User: The target is a Rap1a immunity protein domain-containing protein from Hyphomicrobiales.

Target sequence: MTRARKLKISSILAGSLVFAIDSTAFADQQFDADKVMKEMDEVQRYTYLAGVIEGLAVARYMKDGKQSAGMNCIYDWFYDDKSTVDTIYAAFRKYGTYPPGSVVDVLAKQKCGE

Starting antibody Fv, with heavy (HC) and light (LC) chains each numbered sequentially: VH: QVQLTESGPGLVAPSQSLSITCTVSGFSHGLAQLHWVRQPPGKGLEWLVVIFGLGNKEYNSALKSRLSISKDNSKSQVFLKMNSLQTDDTAMYYCARLGSMNYWGQGTTLTVSS VL: DIELTQSPATLSVTPGDSVSLSCRASQSIGNQLHWYQQKSHESPRLLIKYATQSVSGIPSRFSGSGSGTDFTLSINSVETEDFGMYFCQQSLRPPWTFGGGTKLEIK

The predicted pose of the binder on its target:
């Protein structure tokens, strides 16, 4: 019998499917950018970011009617620009109470538009 | 450093099926967006198929009925299958990561001959 | 499907000449055009990305121009190692087609 019954967290990204991470303990515990920085090691953080990027890139491709320009920009931004991971980590530290997928989405849109 | 290595049967009889494997090393994060491209002897490059990191696929429409692509992230491998081989399927077959993060394997030769 | 037409099919030049290779798309592809070099017995190598952008490790004598449907690869002062095949490729829509190629050969 847990407090989780009153806590149901779901995130939905722009009418697309977004995976929500349920809190497993208390109403005051949430998965946020601060948890990514404090509770994951470097390999876990990078793997998490790559998953977010894959989702954002494919969602952009589908939104754009299977035109690849926006998707290509997002892939290049994350995989080709060596400064991007540090930029994301800095944003996670600054916006620690925000959902990390939302922080990455904002940064990707700043780089690659809508 | 990223390496892509193709392996295949080399020589196959007409009407048989091709199965070739791309093994990826040097990535710290699973298989992201891999393409197959072929080149008949003395001729140009023909794009065949892509598989995305989340498993979505796009095919060359002229070859779609004969092609399938799949992957096994735990082995870092991507598989291309082609049915109903004919002599004009004789080519060098490359796996590649296209775009700004651009890597090509050395290729594997397929000869379709009676 | 988006077709890419490369011209000329063959360019015969003397080392030191400057040349331009053409790629024309059957519909507008914005800047989603990339140039590759392929030397004999080698895999393709990316030269120019997104029509005009330089690629790390590629000599500065290679440059790209154009957008939309008309694209040009320029080689300023061709060197002996530049002879081989050149392909354009579009990345706007699947299938992500290649052009037929231009062979650059010694005159």
């Amino acid at each position: 019998m847990t407090r989780a019954r009153k806590l149901k967290i779901s995130s939905i990204l722009a009418g697309s499917l977004v995976f929500a991470i349920d809190s497993t303990a208390f109403a005051d515990q949430q998965f946020d950018a601060d948890k990514v920085m404090k509770e994951m090691d470097e390999v876990q953080r990078y793997t998490y970011l790559a998953g977010v990027i894959e989702g954002l890139a494919v969602a952009r491709y589908m939104k754009d009617g299977k035109q690849s320009a926006g998707m290509n920009c997002i892939y290049d931004w994350f995989y080709d620009d060596k400064s991007t991971v540090d930029t994301i980590y800095a944003a996670f530290r600054k916006y620690g109470t925000y959902p990390p997928g939302s922080v990455v989405d904002v940064l990707a849109k700043q780089k690659c538009g809508e | 450093q990223v390496q892509l290595t193709e392996s295949g049967p080399g020589l196959v009889a007409p009407s048989q099926s091709l199965s070739i494997t791309c093994t990826v090393s040097g990535f710290s994060h699973g298989l992201a967006q891999l393409h197959w491209v072929r080149q008949p002897p003395g001729k140009g490059l023909e794009w065949l198929v892509v598989i995305f990191g989340l498993g979505n696929k796009e095919y060359n429409s002229a070859l779609k009925s004969r092609l399938s692509i799949s992957k096994d992230n735990s082995k870092s491998q991507v598989f291309l299958k082609m049915n109903s081989l004919q002599t004009d399927d004789t080519a060098m077959y490359y796996c590649a990561r296209l775009g700004s993060m651009n890597y090509w394997g050395q290729g594997t030769t397929l000869t379709v001959s009676s | 499907d988006i077709e890419l037409t490369q011209s000329p099919a063959t360019l015969s030049v003397t080392p030191g000449d400057s040349v331009s290779l053409s790629c024309r798309a059957s519909q507008s592809i914005g800047n989603q055009l990339h140039w590759y070099q392929q030397k004999s017995h080698e895999s393709p190598r990316l030269l120019i990305k997104y029509a005009t952008q330089s690629v790390s490790g590629i000599p500065s004598r290679f440059s790209g121009s154009g957008s939309g449907t008309d694209f040009t690869l320029s080689i300023n002062s061709v060197e002996t190692e530049d002879f081989g095949m050149y392909f354009c490729q579009q990345s706007l829509r699947p299938p992500w087609t290649f052009g037929g190629g231009t062979k650059l050969e010694i005159k």

Advisor: The structures here are modeled rather than measured, so every effect on binding is a prediction.

User: Does HC Gly53→Tyr/HC Ser100→Asn weaken or strengthen binding to the target?

Advisor: It weakens predicted binding greatly, so the starting design remains the current lead. In CDR-H2, HC Gly53 only grazes target Glu54, whereas the tyrosine presses against target Gly51, Glu54 and Gly55. In CDR-H3, HC Asn100 keeps the serine's contacts with target Asp76 and Asp80. Two hydrogen bonds disappear elsewhere: HC Glu58 to target Tyr61, and LC Tyr50 to target Asp76. The bulky ring may push the binder out of place.

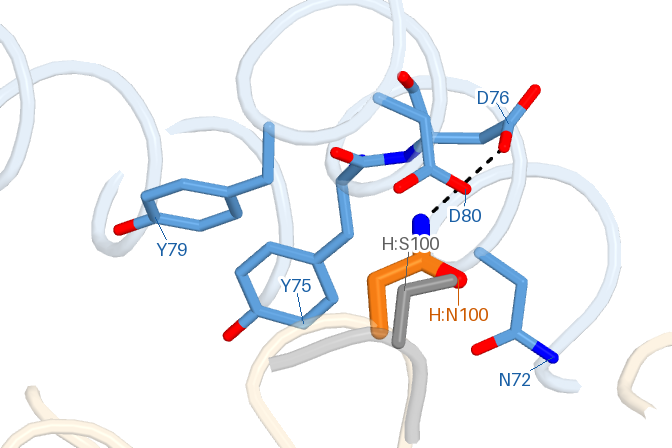
HC Ser100→Asn near target Asp76 and Asp80, with the old binder laid onto the new pose, the old side chain gray, the new one orange and target residues blue. Each close-up shows one of several predicted models, with close polar atoms joined by dashes; some don't hold up in repeat predictions, and the text doesn't count them.

User: Would you expect HC Ser100→Ala/LC Lys49→Tyr to loosen this binder's hold?

Advisor: Yes, the modeled hold loosens, and the pair is dropped. HC Ala100 has no hydroxyl, though its backbone bonds to target Asp76 and Asp80. Framework residue LC Lys49 loses its salt bridge to target Asp80, and the tyrosine finds no lasting contact. Removing a positive charge beside this acidic patch is a plausible cost.

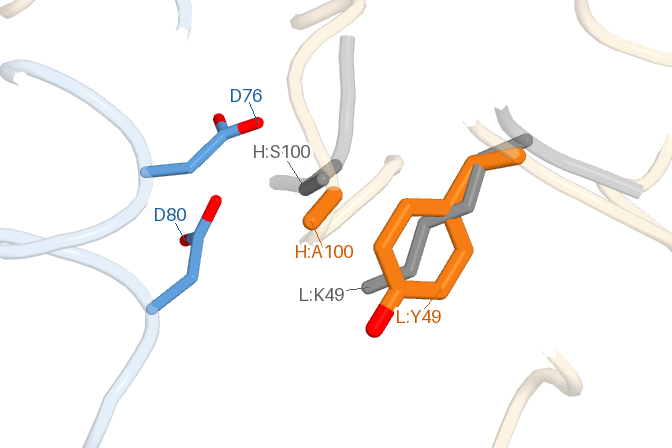
HC Ser100→Ala/LC Lys49→Tyr with target Asp76 and Asp80.

User: What's the effect of HC Glu58→Trp/LC Leu92→Thr?

Advisor: Negative, and strongly so in the prediction. In the current lead, HC Glu58 of CDR-H2 hydrogen-bonds to target Tyr61 and pairs with target Lys66, while LC Leu92 of CDR-L3 rests on target Gln67 and bonds through its backbone to target Ser68. The variant has no reliable pose, so its contacts are unknown, but tryptophan cannot supply the glutamate's charge.

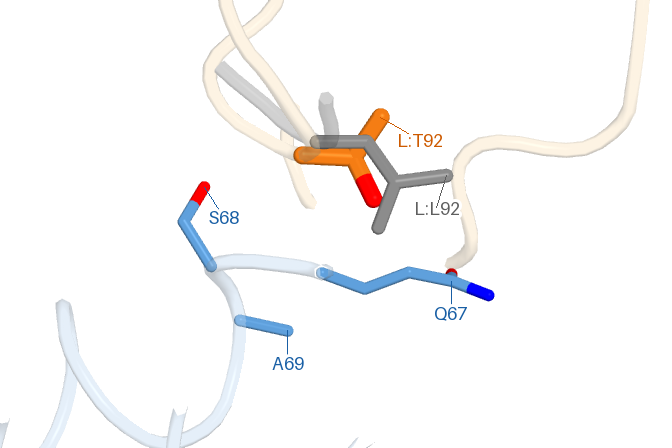
LC Leu92→Thr with target Gln67, Ser68 and Ala69.

User: Does HC Glu58→Gln/LC Arg93→Leu strengthen or weaken binding?

Advisor: It weakens predicted binding sharply, again leaving the pose uncertain. Glutamine keeps the shape of HC Glu58 but cannot form a salt bridge with target Lys66. Leucine cannot reproduce the side-chain hydrogen bonding of LC Arg93, which reaches the backbone of target Gly65. Either loss could matter, and neither change is kept.

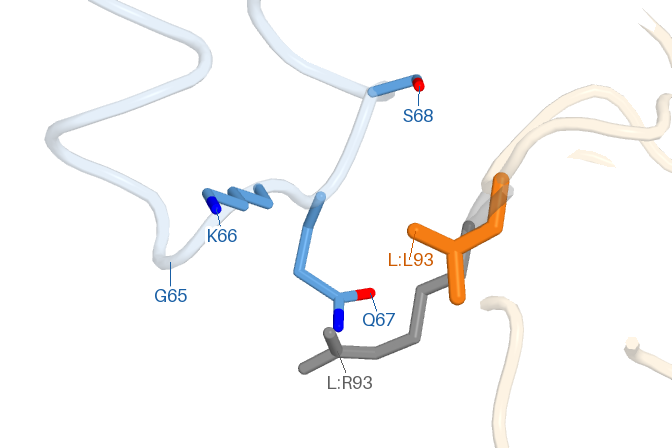
LC Arg93→Leu beside the target loop of Gly65, Lys66 and Gln67.

User: Would you expect HC Gln33→Met/HC Leu54→Gly to loosen the hold?

Advisor: No, the predicted hold tightens, and this becomes the current lead. HC Gln33 in CDR-H1 only brushes target Met71 and Tyr75, while the flexible, nonpolar methionine settles against both. HC Leu54 skims target Glu54 and Gly55, whereas glycine makes a backbone hydrogen bond to that glutamate, perhaps by letting the loop approach. HC Ala32 also replaces HC Met101 against target Tyr79. Either change could account for the gain.

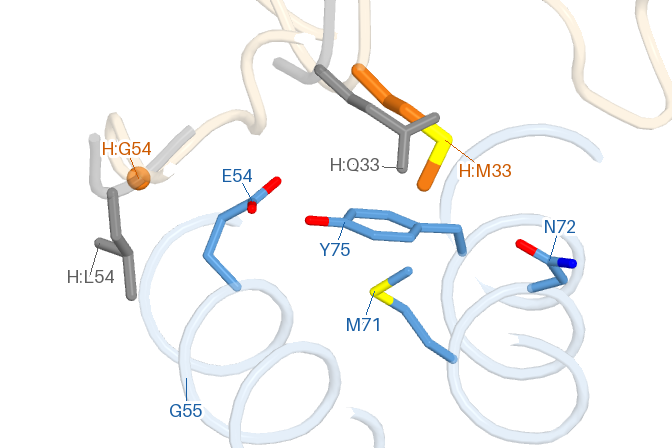
HC Gln33→Met/HC Leu54→Gly with target Glu54, Gly55, Met71 and Tyr75.

User: What does HC His29→Leu/HC Ser100→Lys do?

Advisor: Negative, by a wide computed margin. In the current lead, HC His29 lightly touches target Tyr46, and HC Ser100 hydrogen-bonds to target Asp76. Lysine might seem suited to an acidic neighbor, but it may be too long for this spot. Without a trustworthy pose, that remains a guess.

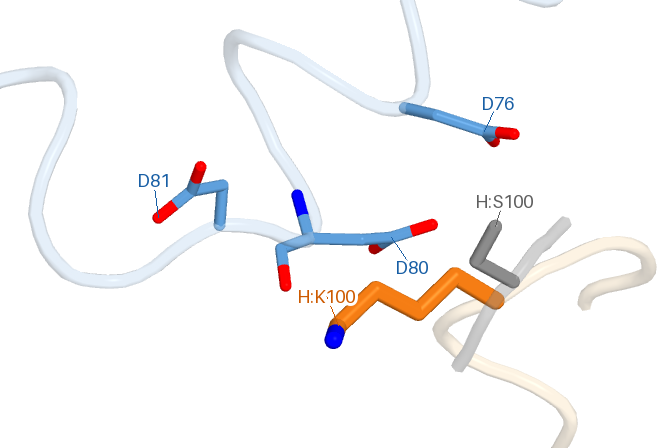
HC Ser100→Lys near target Asp76, Asp80 and Asp81, with the variant laid onto the earlier design's pose.

User: Does HC Phe52→Val/HC Glu58→Arg weaken or strengthen binding?

Advisor: It weakens it severely in the model, and no dependable pose emerges. In the current lead, HC Phe52 of CDR-H2 covers target Val58, Tyr61 and Met71, a hydrophobic patch that valine may be too small to span. Arginine at HC 58 would also put a positive charge where target Lys66 had a negative partner.

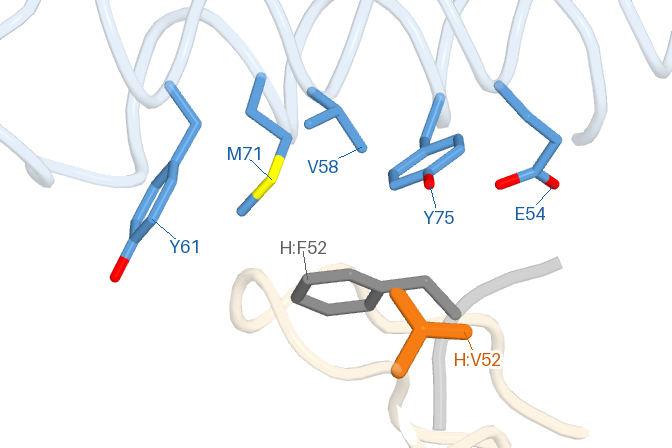
HC Phe52→Val with target Val58, Tyr61 and Met71.

User: Would you expect HC His29→Phe/HC Glu58→Gln to loosen the hold?

Advisor: Yes, the predicted hold is far looser, with no clear pose. The changes replace a marginal contact with target Tyr46 and remove the charge that pairs with target Lys66. Every replacement of HC Glu58 so far accompanies a large drop, which suggests its charge matters, although none is tested alone.

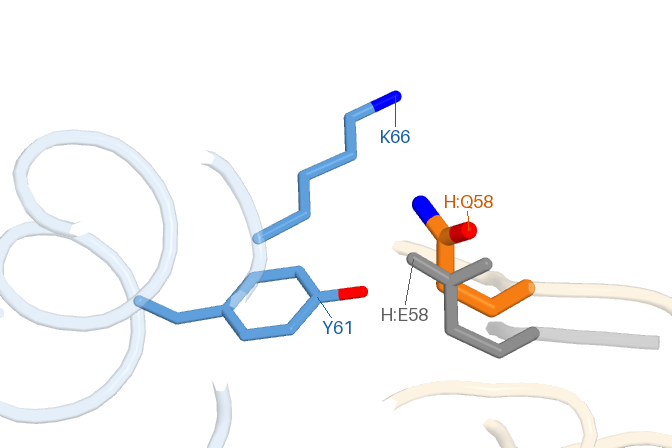
HC Glu58→Gln with target Tyr61 and Lys66.

User: What's the effect of HC Asn102→Asp/LC Trp96→Tyr?

Advisor: Positive, as predicted, and both changes join the current lead. LC Trp96 in CDR-L3 lies against target Ser68, and tyrosine keeps that contact while adding a hydroxyl that hydrogen-bonds to it. HC Gly53 and HC Leu98 gain contacts with target Tyr75, though LC Pro94 slips off target Tyr61. In CDR-H3, HC Asn102 has no stable contact, and the aspartate sits near the like charge of target Asp80, so its own contacts don't explain the gain.

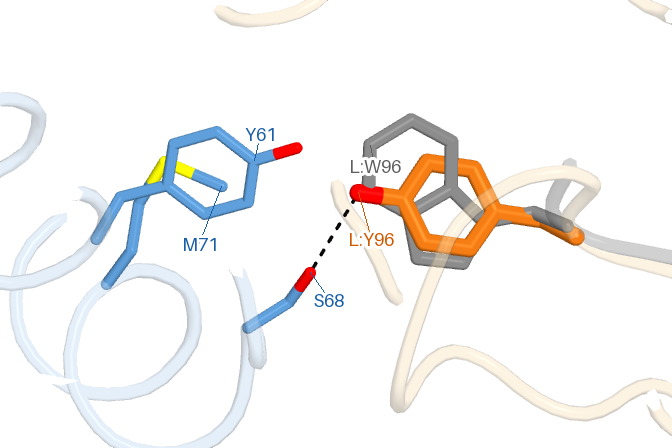
LC Trp96→Tyr with target Tyr61, Ser68 and Met71.

User: Does HC Ala32→Pro/LC Pro94→Phe weaken or strengthen binding?

Advisor: It strengthens modeled binding, and this is now the current lead. HC Pro32 keeps the alanine's contact with target Tyr79 and may stiffen CDR-H1. LC Pro94 merely skirts target Tyr61, Lys66 and Ser68, while phenylalanine has the reach to pack against that tyrosine. HC His29 and HC Asn56 also settle onto target Tyr46 and Val58, respectively. The improvement belongs to the pair.

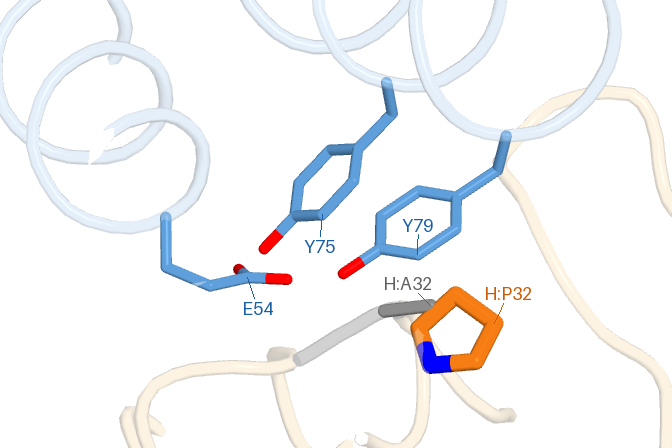
HC Ala32→Pro with target Glu54, Tyr75 and Tyr79.

User: Would you expect HC Leu31→Ile/LC Tyr50→Asp to loosen the hold?

Advisor: No, the predicted hold is essentially unchanged, so the current lead stays. HC Leu31 grazes target Glu54, and isoleucine makes no lasting contact. LC Tyr50 in CDR-L2 packs against target Asn72 and Asp76 and hydrogen-bonds to the latter, whereas aspartate brings a like charge near it. HC Arg97 also loses its salt bridge to target Asp80. A new one between LC Lys49 and target Asp76 may compensate.

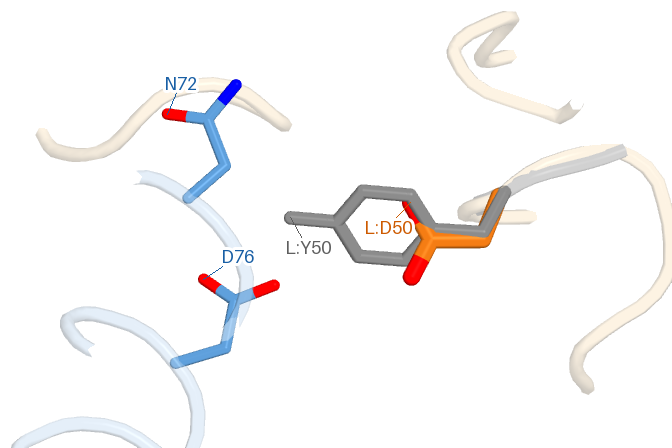
LC Tyr50→Asp with target Asn72 and Asp76.

User: What's the effect of HC Ser100→Leu/LC Arg93→Lys?

Advisor: Negative, by the prediction, so the pair is discarded. HC Ser100 now only brushes target Asp76, and leucine skims target Asn72, Tyr75, Asp76 and Asp80 without settling. LC Lys93 rests on target Gln67 as the arginine does. HC Gly53, HC Asn56 and HC Arg97 lose contacts while the light chain gains some. A large nonpolar group may fit poorly beside the target's aspartates.

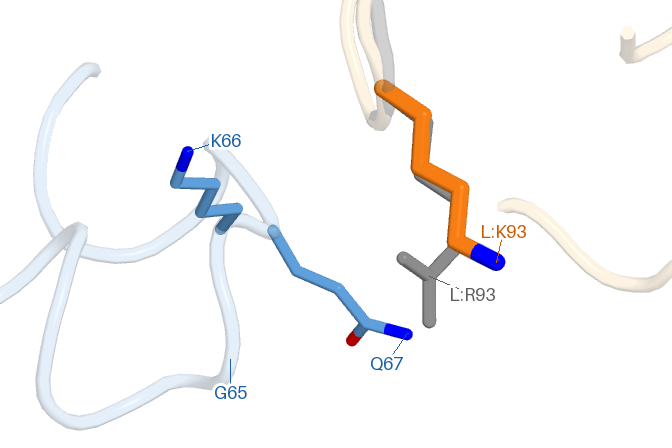
LC Arg93→Lys with target Gly65, Lys66 and Gln67.

User: Does HC Ser100→Thr/LC Arg93→Ile weaken or strengthen binding?

Advisor: Neither; predicted binding is steady, and the current lead stands. Threonine retains a small side chain, a hydroxyl and the serine's light touch on target Asp76. LC Ile93 only grazes target Gln67 and Ser68, so the arginine's packing seems dispensable here. That also points toward HC Glu58→Gln as the likelier problem in round four.

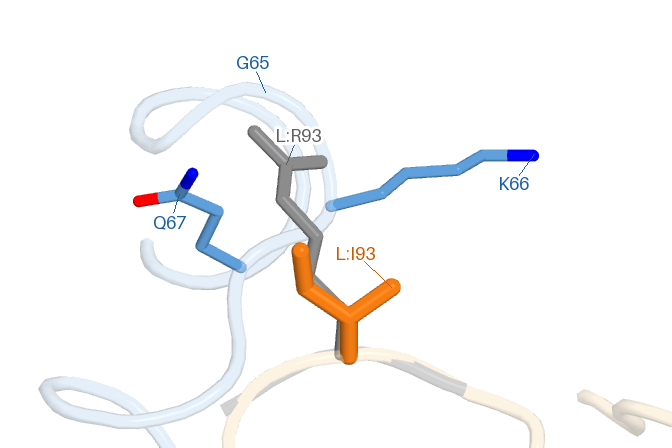
LC Arg93→Ile beside target Gly65, Lys66 and Gln67.

User: Would you expect HC Leu31→Thr/HC Phe52→Ile to loosen the hold?

Advisor: No, the computed hold is about the same, and neither change is carried forward. HC Thr31 gives up only the leucine's faint contact with target Glu54. HC Ile52 reaches target Val58, Tyr61 and Met71 just as phenylalanine does, suggesting that this patch needs hydrophobic bulk but not necessarily a ring. New packing by HC Pro32 and LC Phe94 may offset contacts lost elsewhere.

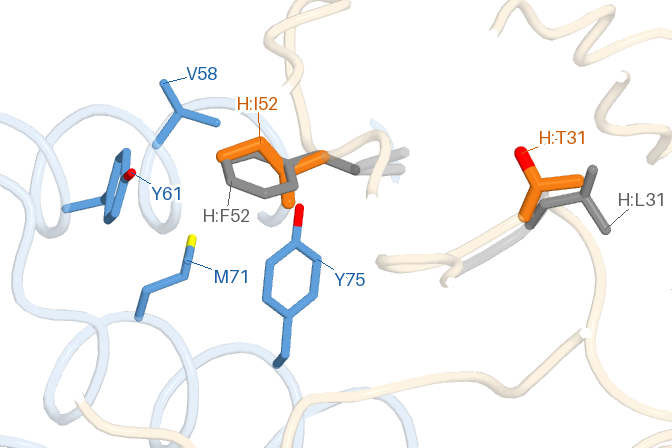
HC Leu31→Thr/HC Phe52→Ile with target Val58, Tyr61, Met71 and Tyr75.

User: What's the effect of HC Gly54→Leu/LC Tyr50→Gly?

Advisor: Neutral, in the model, so the current lead stays. HC Leu54 trades the glycine's backbone hydrogen bond to target Glu54 for packing on it. LC Gly50 abandons the tyrosine's contacts with target Asn72 and Asp76, and the lost contacts don't explain why so little changes. Since restoring leucine has no evident cost here, HC Met33 may be the larger contributor in round five.

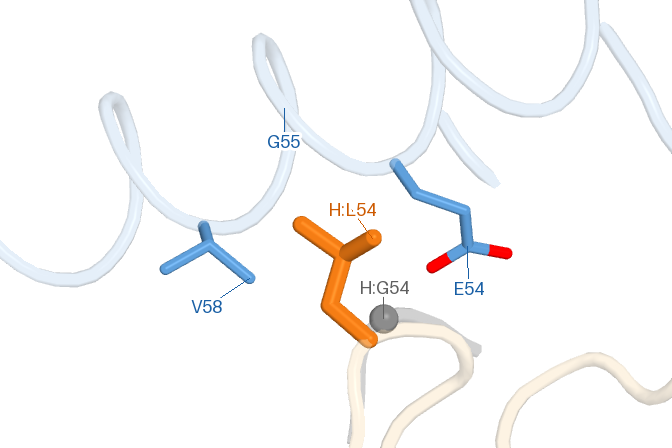
HC Gly54→Leu with target Glu54, Gly55 and Val58.

User: Does HC Pro32→Lys/HC Asn56→Phe weaken or strengthen binding?

Advisor: It weakens predicted binding, and the pair is dropped. HC Lys32 still lies against target Tyr79 but lacks proline's rigidity. In CDR-H2, HC Asn56 rests on target Val58, whereas phenylalanine moves to target Tyr61 and Met62. HC Phe52 loses its contact with target Tyr61, so the new ring may be competing for occupied space.

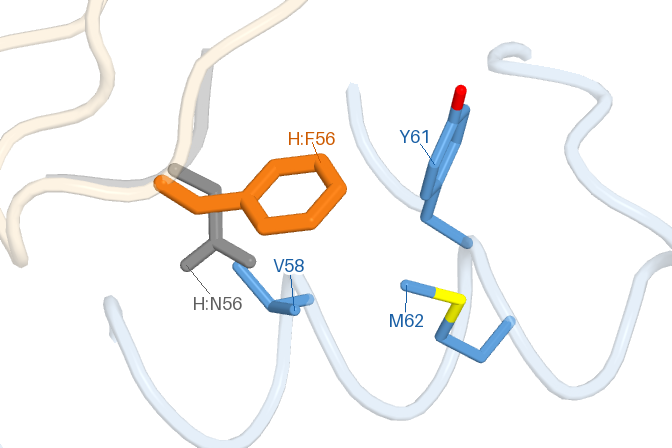
HC Asn56→Phe with target Val58, Tyr61 and Met62.

User: Which design is best overall?

Advisor: The round ten design, carrying HC Ala32→Pro/HC Gln33→Met/HC Leu54→Gly/HC Asn102→Asp/LC Pro94→Phe/LC Trp96→Tyr. It has a confidently modeled interface and is predicted to bind far better than the start.

Its sequence is: VH: QVQLTESGPGLVAPSQSLSITCTVSGFSHGLPMLHWVRQPPGKGLEWLVVIFGGGNKEYNSALKSRLSISKDNSKSQVFLKMNSLQTDDTAMYYCARLGSMDYWGQGTTLTVSS VL: DIELTQSPATLSVTPGDSVSLSCRASQSIGNQLHWYQQKSHESPRLLIKYATQSVSGIPSRFSGSGSGTDFTLSINSVETEDFGMYFCQQSLRFPYTFGGGTKLEIK

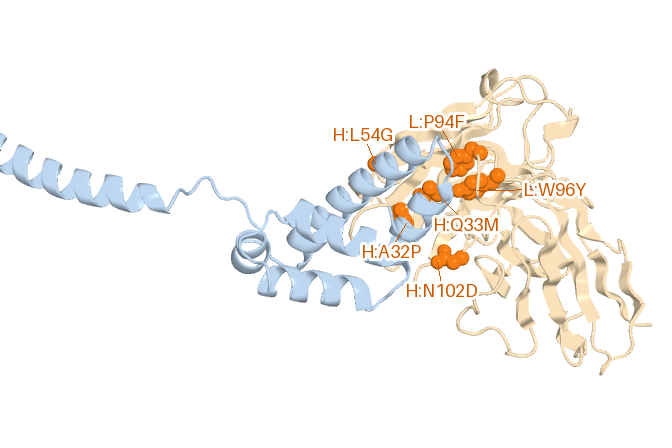
The whole final complex, with the target pale blue, the binder pale orange and side chains that differ from the start as orange spheres.

User: What does this target want from a binder?

Advisor: The predictions favor nonpolar cover for the target's helices: methionine at HC 33 against target Met71 and Tyr75, phenylalanine or isoleucine at HC 52 against target Val58, Tyr61 and Met71, phenylalanine at LC 94 against target Tyr61, and proline at HC 32 against target Tyr79.

Around that patch, they favor glutamate at HC 58 for target Lys66 and Tyr61, and lysine at LC 49 for target Asp80. Target Ser68 and Asn72 take hydrogen bonds from LC Ser91 and LC Tyr96, supported by LC Gln32 and the backbone of LC Leu92. HC 100 seems to suit a small hydroxyl-bearing residue, while HC 31, LC 50 and LC 93 appear more forgiving.

Because every change comes paired, the cautions are inferences: avoid removing the charge at HC 58 or LC 49, placing large rings at HC 53 or HC 56, or putting long side chains at HC 100.